Tuning a minibinder against a DUF2383 domain-containing protein

The target is a DUF2383 domain-containing protein from Flavobacteriaceae, and the binder is an 88-residue helical miniprotein. All structures and outcomes here are computed rather than measured, so real binding may differ.

Target sequence: MDTNKTVINVLNDLLKLHMETEQNYLECINQIFHRGVRSFFVTQAQTKNKFVHQLALEVQKLGGDIYTADATVVNHFDFYEDLRTISFEEVLNYCLKFEEEMIATYEKAIHTEGIEETTQYLLLKQKTELESLLTEAKIKEYRTHERLVS

Starting binder sequence: MDDEEDRKRFEKELKEFLEEFIEFMKKNSPEGYKEFMEYYEKHKDKLNAYRLISAMQNFYFKYFKPEKAKFLYKRIQSLTQMLLNLLA

Computed backbone of the complex, before any changes:
Amino acid sequence: MDTNKTVINVLNDLLKLHMETEQNYLECINQIFHRGVRSFFVTQAQTKNKFVHQLALEVQKLGGDIYTADATVVNHFDFYEDLRTISFEEVLNYCLKFEEEMIATYEKAIHTEGIEETTQYLLLKQKTELESLLTEAKIKEYRTHERLVS
Amino acid sequence: MDDEEDRKRFEKELKEFLEEFIEFMKKNSPEGYKEFMEYYEKHKDKLNAYRLISAMQNFYFKYFKPEKAKFLYKRIQSLTQMLLNLLA
């Protein structure tokens, strides 16, 4: 009984983070003119939207209430209010670091005491997808830097 | 040309869905309708298309389950995808 409540809270915490960061990515995008960074933002927003849906269904499956945002969305990006003062490289590096922290949050969530195997599998799939997106973004940046140096 | 047509279509569909969403809440969740209208009036000066879609999604999750009002959620997903395509 208490085990499901703990897992539901963890799922809703992830759901809240994805709802908020989806909006954070989309709110910046009209000010992002670098196509690669823009593509990364769109891809992240699409992924977060999908994860919100999957987590909402899992919360309901466990008998919980789905988290709903209050009227105010938390802004997780320090650069959000003035993109004119920060380069696209700084924006991308900030977002990559943020997504690394999201992946670490998933690692903790997967090990939640009492988590059922099917719920754990969902979180592992989402974590793996996040890791793949992060790796792809880092490879593109490395290739760009390598060409300039060589 | 294609971007302008897509933008006009998106704006039309968003407006039509908002009216439909409000009417559905009014008929099916008086508490949700009251709360949504209070939210909308309080924040209307700050709402852009994305914030509005996100708000409708949040109120949908709060007052309806995905399996019971699936058609609303499908419309919200469609609007979200249309917006993402315009921003890409």

The starting design lies against a mostly helical surface, chiefly through its third and fourth helices. On helix 3, Y50 rests against target E22, Q23 and L26, R51 forms a salt bridge with target E27, and F61 meets target A56 and I66. On helix 4, P66 contacts target L57 and Q60, and Y73 hydrogen-bonds to target H53. Further along, L84 covers target L26 and Q46, while L87 touches target I29 and makes a backbone hydrogen bond to target R38. From helix 2, H43 reaches target A71.

Every mutation is in the binder and is made on the best design so far, called the incumbent.

Design 1. When introduced into this binder, E19K has essentially no predicted effect on binding. Neither side chain at this helix 1 position keeps contact with the target, which probably explains why reversing the charge matters so little. Elsewhere, Y50 loses contact with target E22. The starting design remains the incumbent.

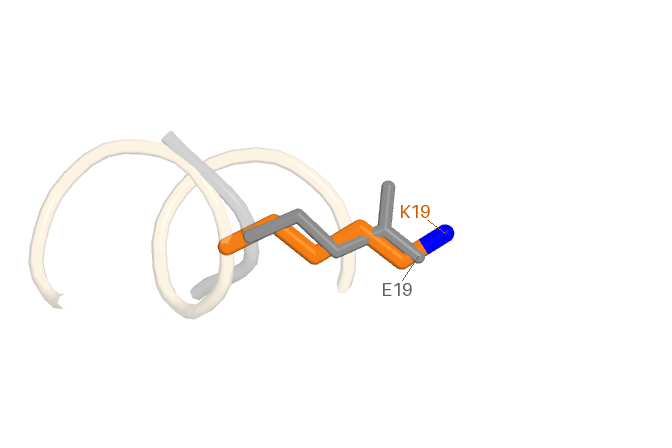
E19K has no target residue close enough to draw; in the close-ups, old side chains are gray, new ones orange and target residues blue. In every panel, a dashed line is a polar contact in that particular model; the text counts only contacts that most of the models share.

Design 2. As long as Y50W/K62F/Y73F is included, the binder is expected to underperform the incumbent. Tryptophan adds bulk where Y50 fits against target E22, Q23 and L26. Phenylalanine replaces a lysine that grazes target T68, and at 73 it removes the hydroxyl available to target H53. The variant cannot be placed reliably, so the cause is unresolved, and the set is dropped.

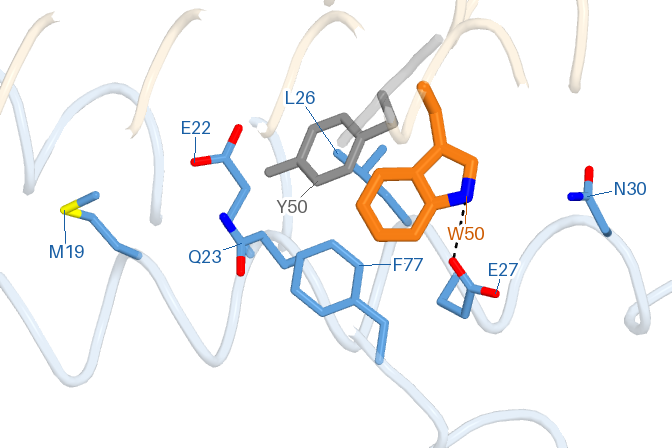
Y50W is shown with target residues including E22, Q23 and L26.

Design 3. If L87V/A88F is tested, it is predicted to come out far behind the incumbent. Valine is shorter than the leucine that reaches target I29, and less suited to a helix. Phenylalanine puts a large ring where A88 only brushes target R38 and V42. Either could spoil the fit, but no dependable binding arrangement emerges to show how. Neither is kept.

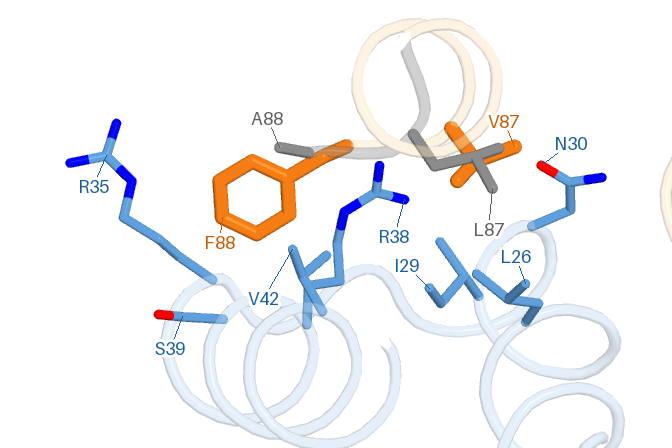
L87V/A88F is shown with target residues including I29, R38 and V42.

Design 4. Once Y73A is made, the modelled interaction with the target is strengthened. Alanine gives up both the tyrosine's hydrogen bond and its packing with target H53. However, binder Q57 now hydrogen-bonds to that histidine and lies against it, and binder Q77 joins in. Removing the ring seems to let these neighbours close in, so even a well-connected residue may obstruct a better arrangement. This design becomes the incumbent.

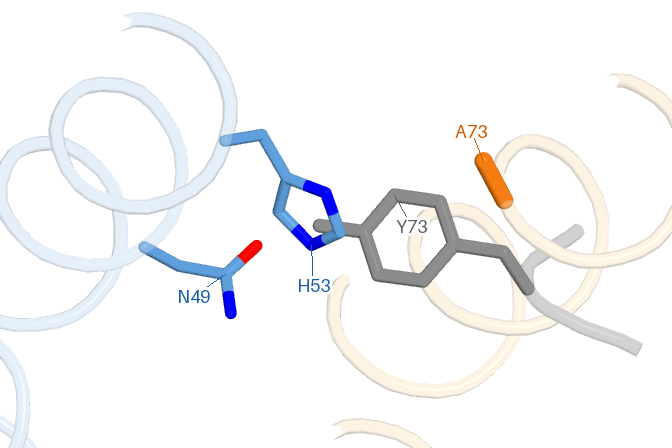
Y73A is shown with target N49 and H53.

Design 5. In the Q57K/F64H/L84R variant, predicted binding is far weaker than in the incumbent. Q57 hydrogen-bonds to target N49 and H53, and lysine, unlike glutamine, cannot accept such bonds. Arginine brings charge to the spot where L84 nestles among target L26, A45 and Q46, while F64 has only a glancing contact with target Q60 to lose. The first two are plausible culprits, but the variant's placement is uncertain. All three are discarded.

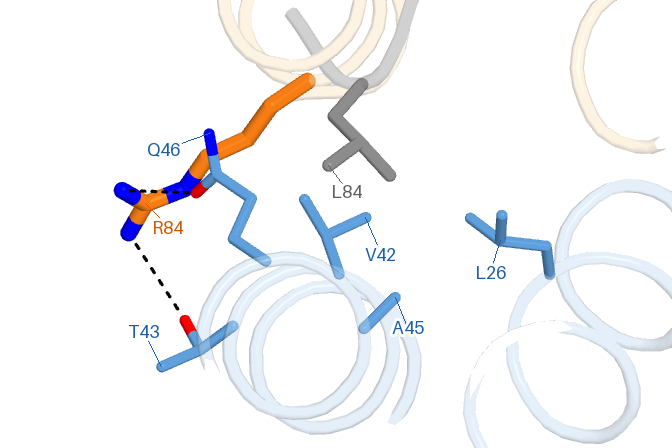
L84R is shown with target residues including L26, A45 and Q46.

Design 6. When introduced into this binder, Q81T is predicted to impair binding. Both glutamine and threonine just skim target Q46, so the contacts do not explain the loss. Threonine's branched side chain may sit less comfortably in helix 4. Q81 stays.

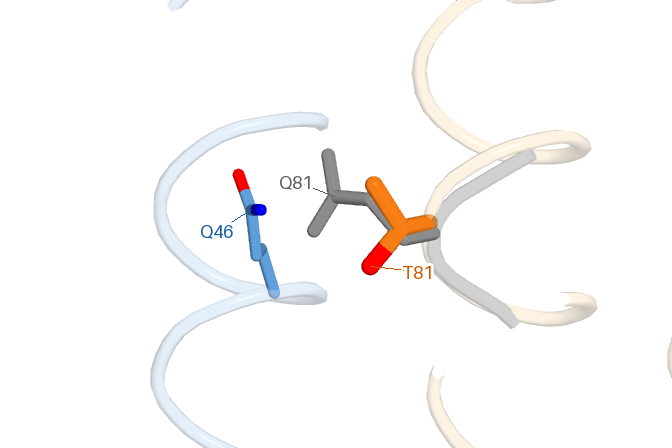
Q81T is shown with target Q46.

Design 7. With F61Q/L87H included, the binder is expected to underperform the incumbent by a wide margin. The F61 ring fills a largely hydrophobic patch formed by target M19, V52, H53, A56 and I66, and L87 leans on target I29. Making both more polar probably weakens two separated anchors at once, and no convincing complex is found. The incumbent stands.

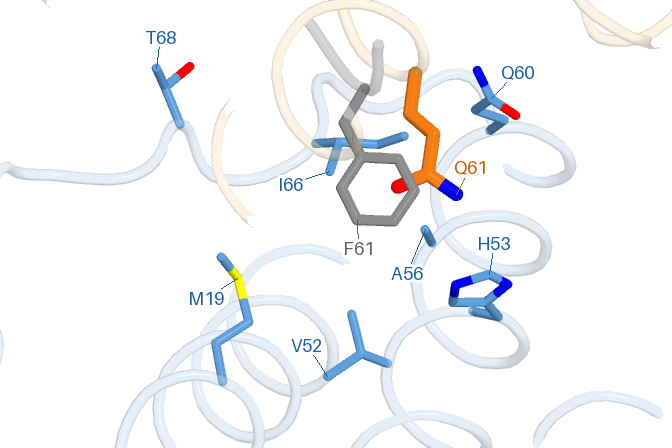
F61Q is shown with target residues including M19, V52, H53, A56 and I66.

Design 8. If K46E/S54K is tested, it should come out ahead of the incumbent in the predictions. Binder position 46 has no lasting target contact before or after. At 54, the long, positive lysine forms a salt bridge with target E22, where serine offered no stable contact. Y50 also gains a hydrogen bond to that glutamate, N58 meets target A69, and L87 meets target L26. The salt bridge is the likeliest explanation, though S54K is not tested alone. Both mutations enter the incumbent.

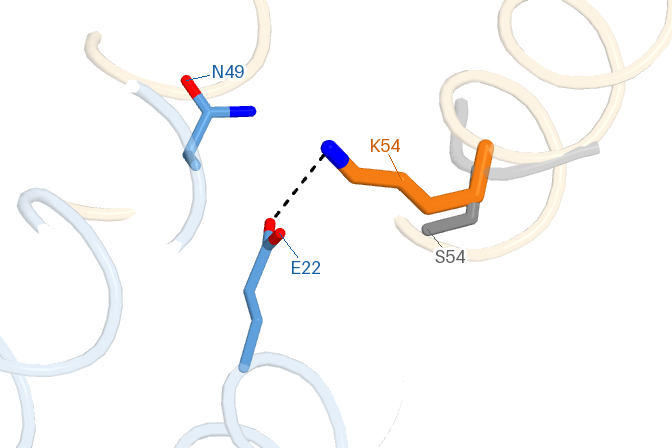
S54K is shown with target E22 and N49.

Design 9. Once L87P is made, the computed interaction is undermined. Leucine contacts target L26 and makes a backbone hydrogen bond to target R38, whereas proline merely grazes R38. Binder A88 also loses target V42, although N58 picks up target T68. Proline's compact, rigid ring probably lacks the reach and distorts the end of helix 4. L87 is retained.

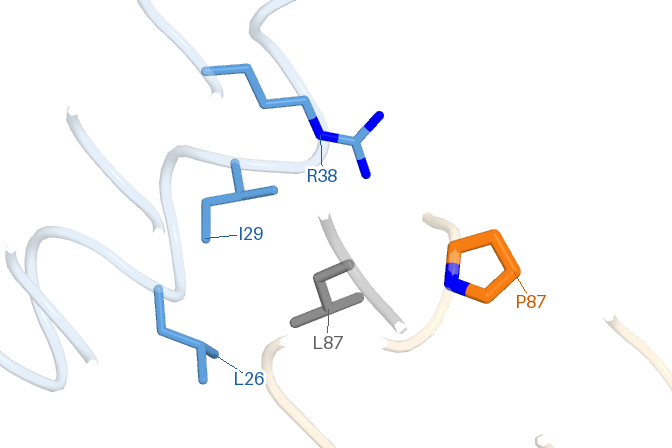
L87P is shown with target L26, I29 and R38.

Design 10. In the F61S/P66L/A73Y variant, the predicted bond with the target is much weaker than in the incumbent. Serine abandons the patch that F61 fills, keeping only a faint touch on target I66. L66 trades target L57 for A56 and I66 and adds a backbone hydrogen bond to Q60. The restored Y73 lies against target H53, and Y39 reaches target A71. Meanwhile, hydrogen bonds from Y50 to target E22 and from Q57 to target H53 disappear, as does T80's contact with target N49. The new contacts apparently cannot repay these losses, and the set is rejected.

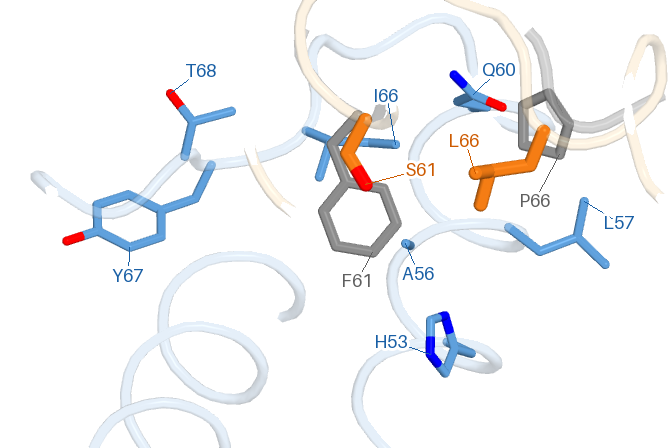
F61S/P66L is shown with target residues including A56, L57, Q60 and I66.

Design 11. When introduced together, T80I/L87M impairs modelled binding. Isoleucine keeps threonine's contact with target N49, and methionine preserves leucine's contacts while adding target I29. The losses lie elsewhere: Q57 and F61 stop packing against target H53, and N85 loses its hydrogen bond to target Q46. A small shift across the interface may be responsible, though neither mutation can be singled out. Both are dropped.

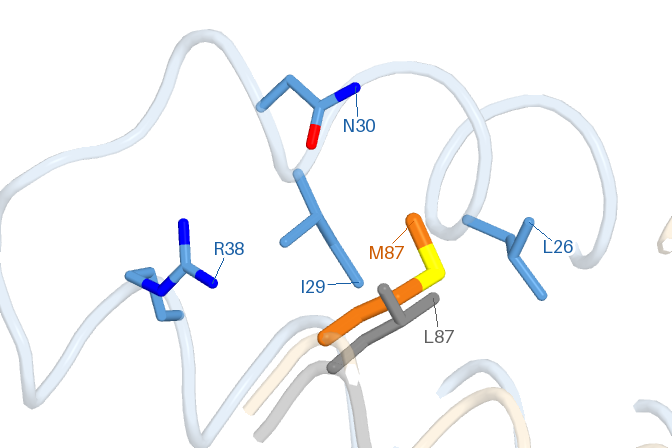
L87M is shown with target L26, I29, N30 and R38.

Design 12. As long as F61T/Q77N/Q81D is included, the binder is predicted to trail the incumbent badly. Threonine is small for the hydrophobic patch under F61. The other mutations shorten Q77, which rests on target H53, and Q81, which now contacts target Q46 and hydrogen-bonds to N49. Lost reach may matter at all three sites, but there is no trustworthy placement to confirm it. None is carried forward.

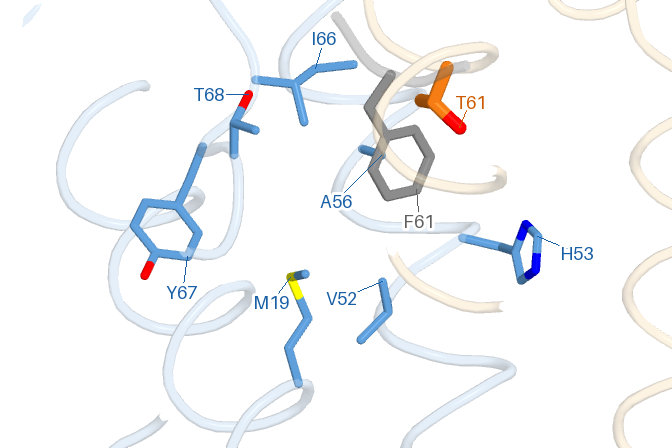
F61T is shown with target residues including M19, V52, A56 and I66.

Design 13. If D3K/Q57E/F64M is tested, it is expected to finish ahead of the incumbent. Position 3 makes no steady target contact either way, and M64 gives up F64's backbone hydrogen bond to target Q60. In this incumbent, Q57 hydrogen-bonds only to target H53; E57 stays against H53 and bonds to both it and N49. A carboxylate is a strong acceptor, so it plausibly drives the gain, although it is not isolated. All three join the incumbent.

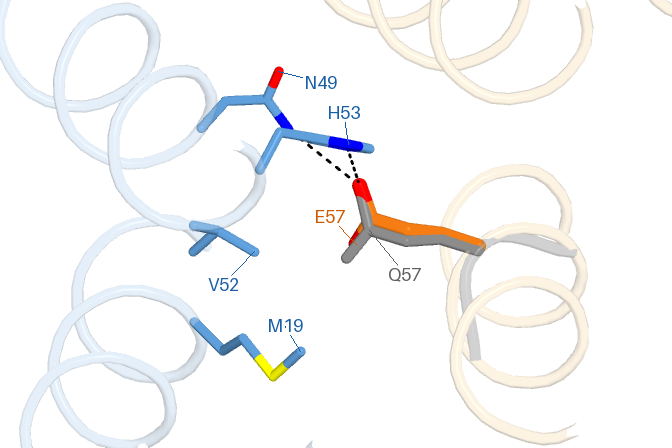
Q57E is shown with target M19, N49, V52 and H53.

Design 14. Once P30E is made, the predicted interaction is preserved at about the incumbent's level. Neither residue engages the target from this helix 2 position, and L87's loss of contact with target I29 carries no evident cost. The incumbent is unchanged.

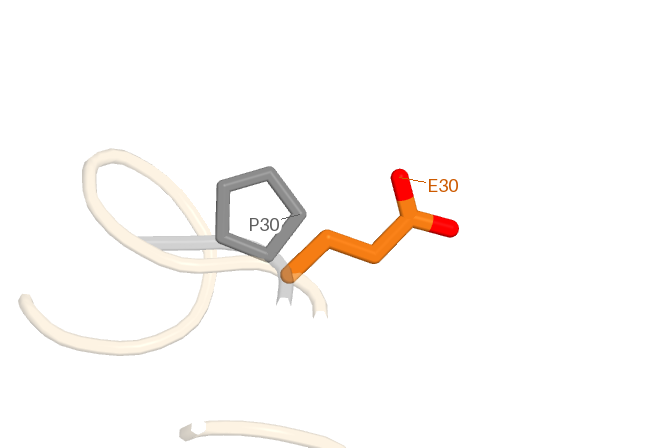
P30E is shown with no target residue near enough to draw.

Design 15. In the K70I variant, computed binding is about as strong as in the incumbent. Lysine has no persistent contact, and isoleucine only brushes target L57, probably burying too little surface to matter. Q81 gains a hydrogen bond to the backbone of target Q46 without a clear benefit. K70 stays.

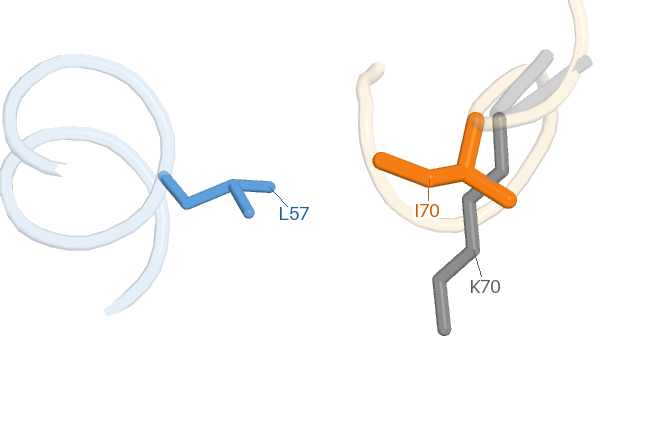
K70I is shown with target L57.

Design 16. When introduced into this binder, F61S/A73T is predicted to impair binding severely. Serine again removes the ring from the patch around target M19, V52 and I66, while threonine adds bulk where A73 lightly touches target H53. The variant finds no well-defined position on the target. Loss of F61 is the feature it shares with designs 7, 10 and 12, making that the leading suspect. The pair is discarded.

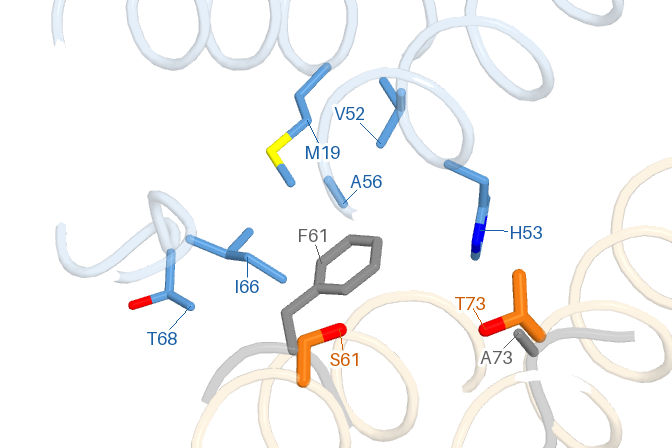
F61S/A73T, laid onto the earlier design's pose, is shown with target residues including M19, V52, H53 and I66.

The best overall is design 13, which carries D3K/K46E/S54K/Q57E/F64M/Y73A. It has a confidently modelled interface and is predicted to bind far better than the starting design.

Final binder sequence: MDKEEDRKRFEKELKEFLEEFIEFMKKNSPEGYKEFMEYYEKHKDELNAYRLIKAMENFYFKYMKPEKAKFLAKRIQSLTQMLLNLLA

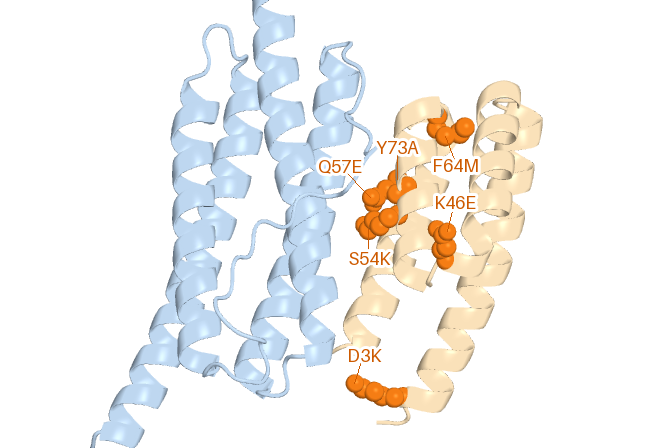
The whole final complex shows the target in pale blue and the binder in pale orange, with side chains that differ from the start as orange spheres.

For this target, the predictions favor hydrophobic anchors with polar partners between them. Binder position 61 appears to need a large nonpolar side chain such as phenylalanine for target M19, V52, A56 and I66. Leucines at 84 and 87 cover target L26, with L87 also reaching I29 and bonding through its backbone to R38. Y50 lies over target E22, Q23 and L26.

Among polar contacts, the favored design pairs a positive residue at 54 with target E22 and an acceptor such as glutamate at 57 with target N49 and H53. A small residue at 73 seems to leave room for positions 57 and 77 to meet H53. T80, Q81 and N85 support the interface at target N49 and Q46.

The predictions argue most directly against tyrosine at 73, threonine at 81 and proline at 87, each compared through a single mutation. Small or polar residues at 61 accompany a large predicted loss every time, though always alongside other mutations, and the case against positive charge at 57 or 84 rests on one combined design. Single mutations with little or no target contact, at 19, 30 and 70, offer no computed advantage.